# An antibody Fv against a CpXC domain

The binder covered the N-terminal strands of a CpXC domain-containing protein from an Armatimonadota bacterium, along with adjacent loops and a helical patch. This surface mixes exposed strand backbone with hydrophobic and charged side chains. All structures and binding effects described here came from computation, not experiment.

Target sequence: MSIEREYTLTCSCGRMFHADLYDSVNVTAEPELRASILARNLNVVECPRCHRQAYVDKPFLYHDMERELLLYIYPAACAPQEAGLRAEISRCVRRIPHQAALQRKKIDVVFGMDRLVALLSAQDAGTPRAERN

Starting antibody: VH: EVQLVESGGGLVQPGGSLRLSCAASGFTFDFYISHWVRQAPGKGLEWVASINFDTSGKSYADSVKGRFTISADTSKNTAYLQMNSLRAEDTAVYYCARTDGYEAGGFLVRSNPFDYWGQGTLVTVSS VL: DIQMTQSPSSLSASVGDRVTITCRASQSISSSLAWYQQKPGKAPKLLIYSASSLQSGVPSRFSGSRSGTDFTLTISSLQPEDFATYYCQQAYYPEATFGQGTKVEIK

HC and LC denote the antibody's heavy and light chains, each numbered sequentially. Every trial was compared with the parent sequence, meaning the best design up to that point.

At the start, HC CDR-H3 ran along target T8 to S12, making backbone hydrogen bonds. The LC lay over target R5, E6, M16 and H18, while HC CDR-H1 reached the helical patch.

## 1. HC G106R, HC P113I and LC Y92D

HC G106 made a backbone hydrogen bond with target S12, HC P113 grazed target R5, and LC Y92 rested against target H18.

The swaps were predicted to impair binding and were dropped. HC R106 kept the backbone bond and added contacts, but lay near the similarly charged target R52. LC D92 replaced packing with a hydrogen bond to target H18, while HC I113 stayed peripheral. Repulsion or lost aromatic packing may have outweighed the new bonds.

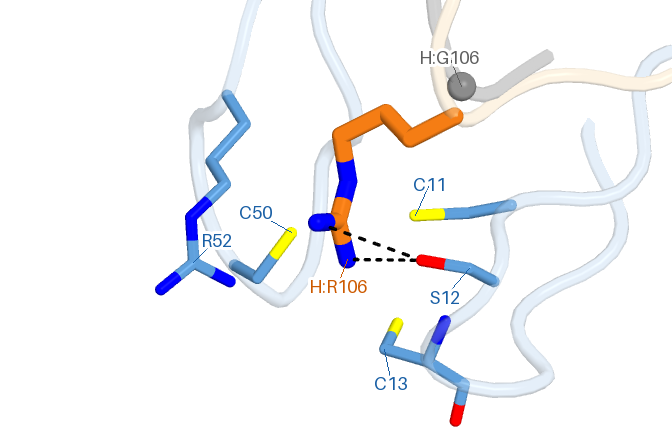
HC G106R near target C11, S12 and R52, with the old side chain gray, the new one orange and target residues blue. Only one of the repeated predictions is pictured each time, with dashes for its possible hydrogen bonds; the text follows the consensus of the predictions, so the two can differ.

## 2. HC T28Y, HC A104V and LC S31Y

HC T28 touched target Q81 and L85, with a backbone hydrogen bond to the former. HC A104 sat against target V56, and LC S31 brushed target E6.

Predicted affinity was essentially unchanged, so the parent sequence stayed. HC Y28 had no lasting contact, HC V104 additionally reached target D57, and LC Y31 remained marginal. Small gains and losses may have cancelled.

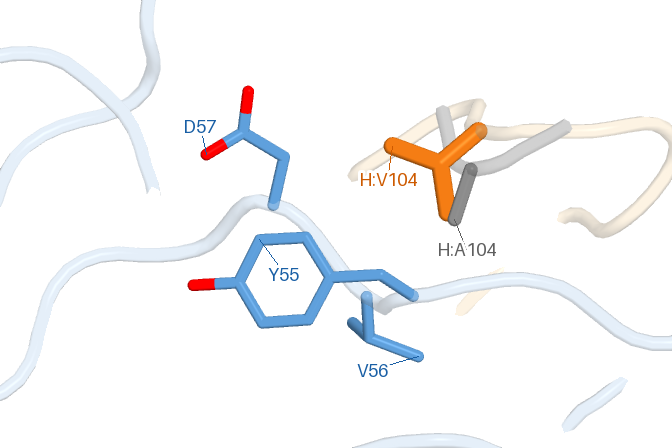
HC A104V beside target Y55, V56 and D57.

## 3. HC F31G and LC Y93N

HC F31 had no persistent target contact, and LC Y93 only skimmed target M16.

This variant ranked far worse and was discarded. It could not be placed reliably on the target, and the sparse original contacts did not explain why. Either aromatic ring may have supported the shape of its own loop.

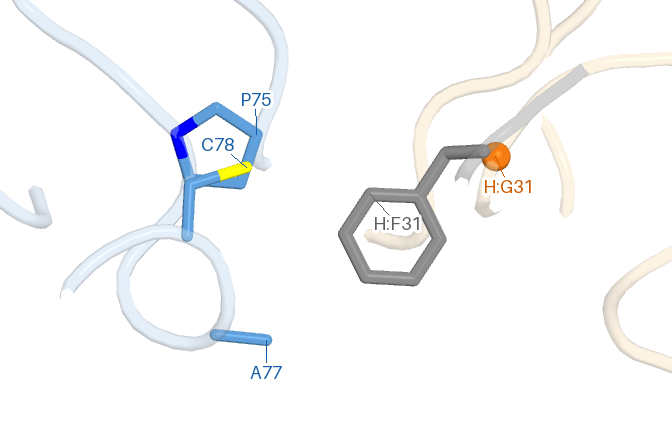
HC F31G overlaid on the earlier design's pose, near target P75, A77 and C78.

## 4. HC G106W and HC F107Y

HC G106 bonded to the backbone of target S12. HC F107 nestled among target L9, C11, F17, V45, C47, R52 and A54.

The pair was predicted to be severely damaging and was rejected. No dependable bound arrangement emerged. A hydroxyl may have been costly in this largely nonpolar pocket, or tryptophan may have crowded the loop beside it.

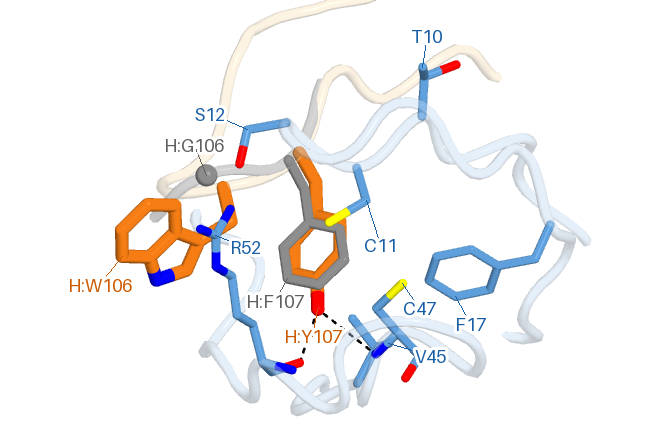
HC F107Y and G106W with target C11, S12, F17, V45, C47 and R52.

## 5. HC E103Y and HC L108Q

HC E103 made no regular contact, while HC L108 paired its backbone with target T10.

Predicted affinity was higher, and both swaps entered the parent sequence. HC Y103 still lacked a stable contact, and HC Q108 preserved the pairing, which needs no particular side chain. Elsewhere, LC S32 and S50 gained backbone-involving hydrogen bonds to target E6. The benefit may therefore have been indirect.

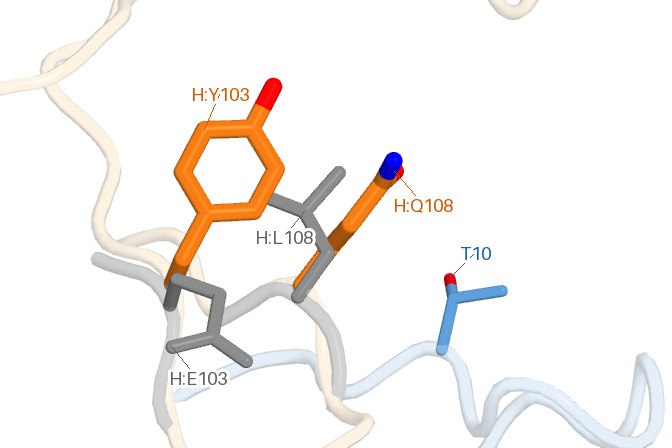
HC L108Q and E103Y, shown with target T10.

## 6. HC Y102W, HC V109Y and LC S32H

HC Y102 leaned on target K58 and P59, HC V109 fitted against target Y7, L9 and V56, and LC S32 hydrogen-bonded to target E6.

The design was predicted to bind much worse and was abandoned. Its position on the target was uncertain. Every swap enlarged a residue already in contact, making crowding plausible, though no single culprit could be identified.

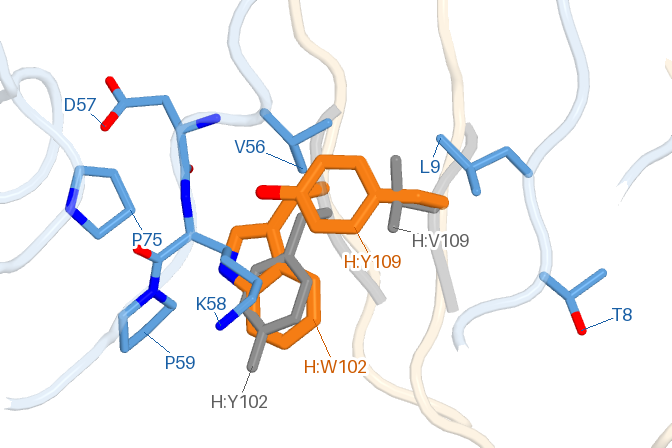
HC V109Y and Y102W near target L9, V56, K58 and P59.

## 7. HC Q108E and LC S53I

HC Q108 held the backbone pairing with target T10, and LC S53 lightly touched target E4.

These swaps were predicted to improve binding and were carried forward. HC E108 kept the pairing, and LC I53 settled against target I3, although HC N112 lost a hydrogen bond to target E6. The new contact between isoleucines, which can shield nonpolar surface from water, was a possible source of the gain.

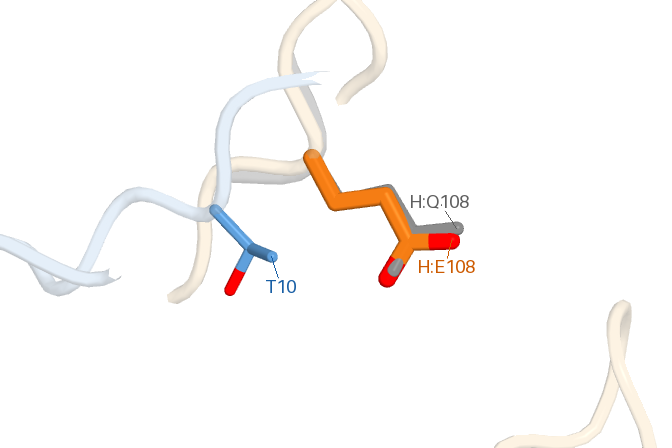
HC Q108E beside target T10.

## 8. HC F31Y and HC G105P

HC F31 was not consistently touching the target, while HC G105 grazed target R52 and A54.

The variant ranked worse, leaving the parent sequence in place. HC Y31 stayed out of contact, and HC P105 also brushed target Y55. HC Y103 gained a backbone bond with target D57, but HC F27 lost contact with target G84 and L85. These mixed changes gave no clear explanation.

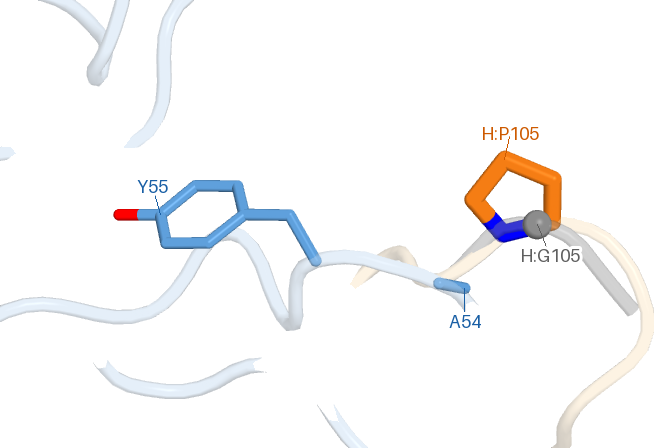
HC G105P next to target A54 and Y55.

## 9. HC F29E, HC P113V and LC S31K

HC F29 lay against target P59, Y74, C78 and L85. HC P113 and LC S31 skimmed target R5 and E6, respectively.

The combination was predicted to be advantageous and became the parent sequence. HC E29 gave up most of the ring's packing, and HC V113 remained peripheral. LC K31 lay along target E6 and formed a salt bridge with target D20, while LC Y92 gained a backbone hydrogen bond to target T8. Lysine's fit to this acidic patch may have outweighed the lost packing.

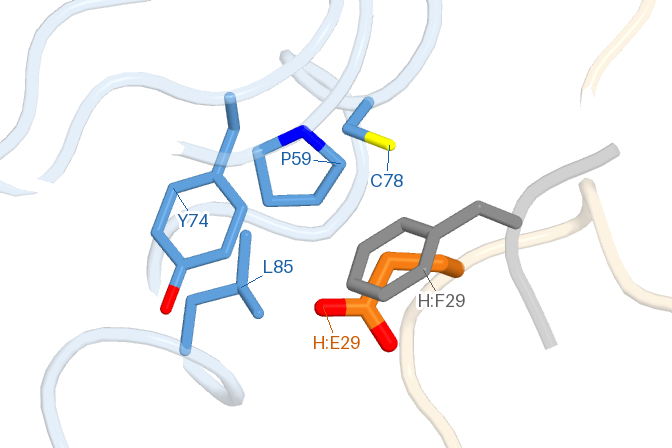
HC F29E with target P59, Y74, C78 and L85.

## 10. HC F31Y, HC D115E and LC P94Y

HC F31 had no firm contact, HC D115 formed a salt bridge with target R5, and LC P94 touched target T8.

The swaps were predicted to be tolerated, without clear benefit, and were not kept. HC Y31 remained unengaged, and HC E115 preserved the bridge. LC Y94 added a hydrogen bond to target T10, perhaps offset by HC F107 losing contact with target L9.

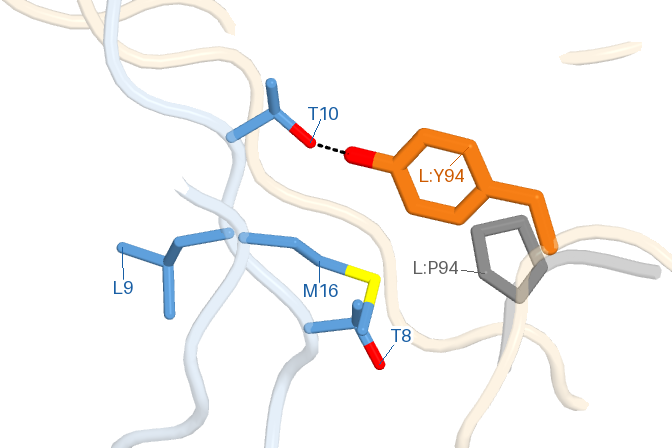
LC P94Y near target T8, T10 and M16.

## 11. HC G106A, LC S30R and LC Y93R

HC G106 bonded to the backbone of target S12, LC S30 hydrogen-bonded to target E6, and LC Y93 rested on target M16.

Predicted affinity was lower, so the parent sequence stood. HC A106 kept its bond, and LC R30 formed a salt bridge with target E6. However, LC R93 largely left target M16, and LC Y92 lost its bond to target T8. Those losses may have mattered, or the HC loop may have needed glycine's backbone freedom at 106.

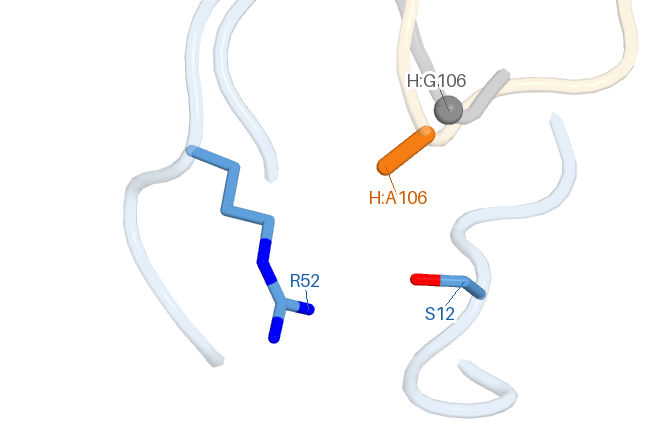
HC G106A beside target S12 and R52.

## 12. HC F31L and HC F107W

HC F31 lacked a sustained contact, whereas HC F107 filled the pocket around target L9, F17 and V45.

This pair was predicted to bind worse and was set aside. HC W107 touched the same pocket residues and HC L31 remained unengaged, so the contacts did not explain the decline. The pocket may have suited phenylalanine's size, or HC 31 may have needed an aromatic ring.

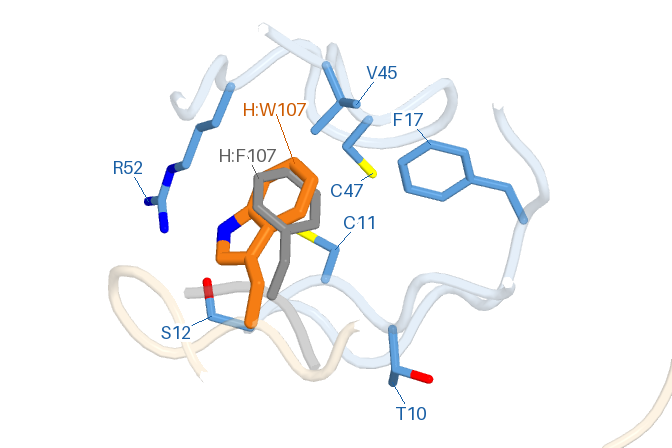
HC F107W among target C11, F17, V45, C47 and R52.

## 13. HC T28Y and LC S30H

HC T28 touched target L85, and LC S30 hydrogen-bonded to target E6.

The design ranked level with the parent sequence, which was retained. HC Y28 still met target L85, while LC H30 kept the hydrogen bond and added some packing. Extra bulk apparently offered little at these sites.

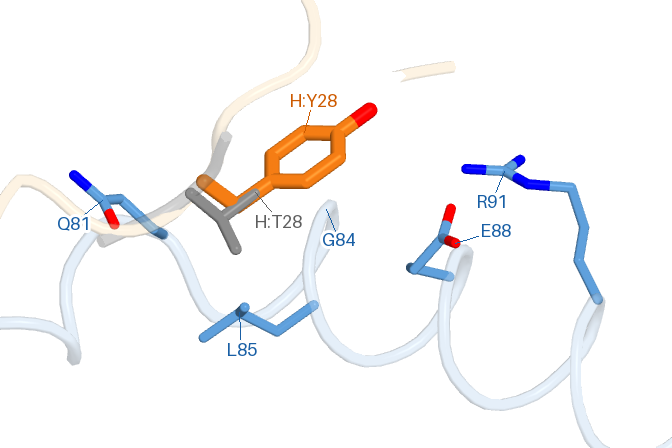
HC T28Y near target Q81, L85 and E88.

## 14. HC Y102G, HC G105P and LC S50N

HC Y102 lay against target K58 and P59. HC G105 brushed target R52 and A54, and LC S50 grazed target R5 and E6.

Together, the swaps were predicted to improve binding and were adopted. HC G102 and P105 made only light contacts, but HC Y103 gained a backbone bond with target D57. LC N50 bonded to the backbone of target E6, and LC P94 gained contact with target M16.

The bond to target D57 also appeared in trial 8, suggesting that proline helped position the loop. Yet that variant ranked worse, so any benefit probably depended on the accompanying swaps.

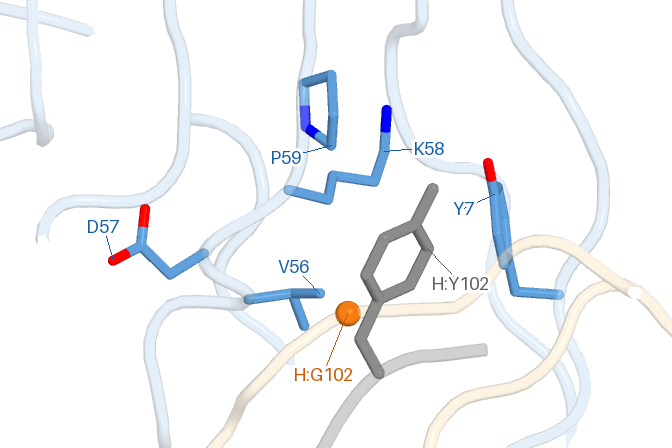
HC Y102G alongside target V56, D57, K58 and P59.

## What the predictions favor

Trial 14 gave the best design overall, with a confidently modelled interface and far higher predicted affinity than the start. It carried HC F29E, Y102G, E103Y, G105P, L108E and P113V, plus LC S31K, S50N and S53I.

Final antibody: VH: EVQLVESGGGLVQPGGSLRLSCAASGFTEDFYISHWVRQAPGKGLEWVASINFDTSGKSYADSVKGRFTISADTSKNTAYLQMNSLRAEDTAVYYCARTDGGYAPGFEVRSNVFDYWGQGTLVTVSS VL: DIQMTQSPSSLSASVGDRVTITCRASQSISKSLAWYQQKPGKAPKLLIYNASILQSGVPSRFSGSRSGTDFTLTISSLQPEDFATYYCQQAYYPEATFGQGTKVEIK

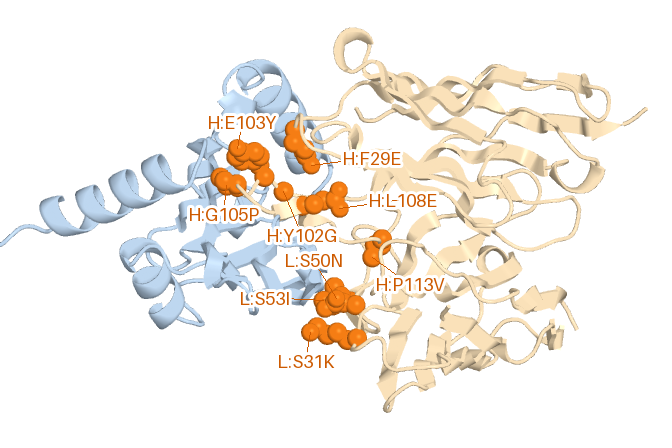
The final complex, with the target pale blue, the binder pale orange and side chains that differ from the start as orange spheres.

Because swaps always came in groups, preferences at single positions remain inferences. The predictions favor a CDR-H3 whose backbone at HC 103, 106, 108 and 110 pairs with target D57, S12, T10 and T8, respectively. They favor glycine at HC 106, phenylalanine at HC 107 for the hydrophobic pocket, and a compact nonpolar side chain at HC 109. HC 108 accepted polar and acidic side chains.

Around this core, the favored design offers target R5 acidic partners at HC 100 and 115, and target D20 a lysine at LC 31. Small polar residues at LC 30, 32 and 50 bond to target E6, while tyrosines at LC 92 and 93 cover target H18 and M16.

The predictions argue against enlarging HC 106, 107 or 109, and against removing the aromatic rings at HC 31 or LC 92 and 93. They also discourage choosing a swap just for an added hydrogen bond or salt bridge, since several variants gained one and still ranked worse.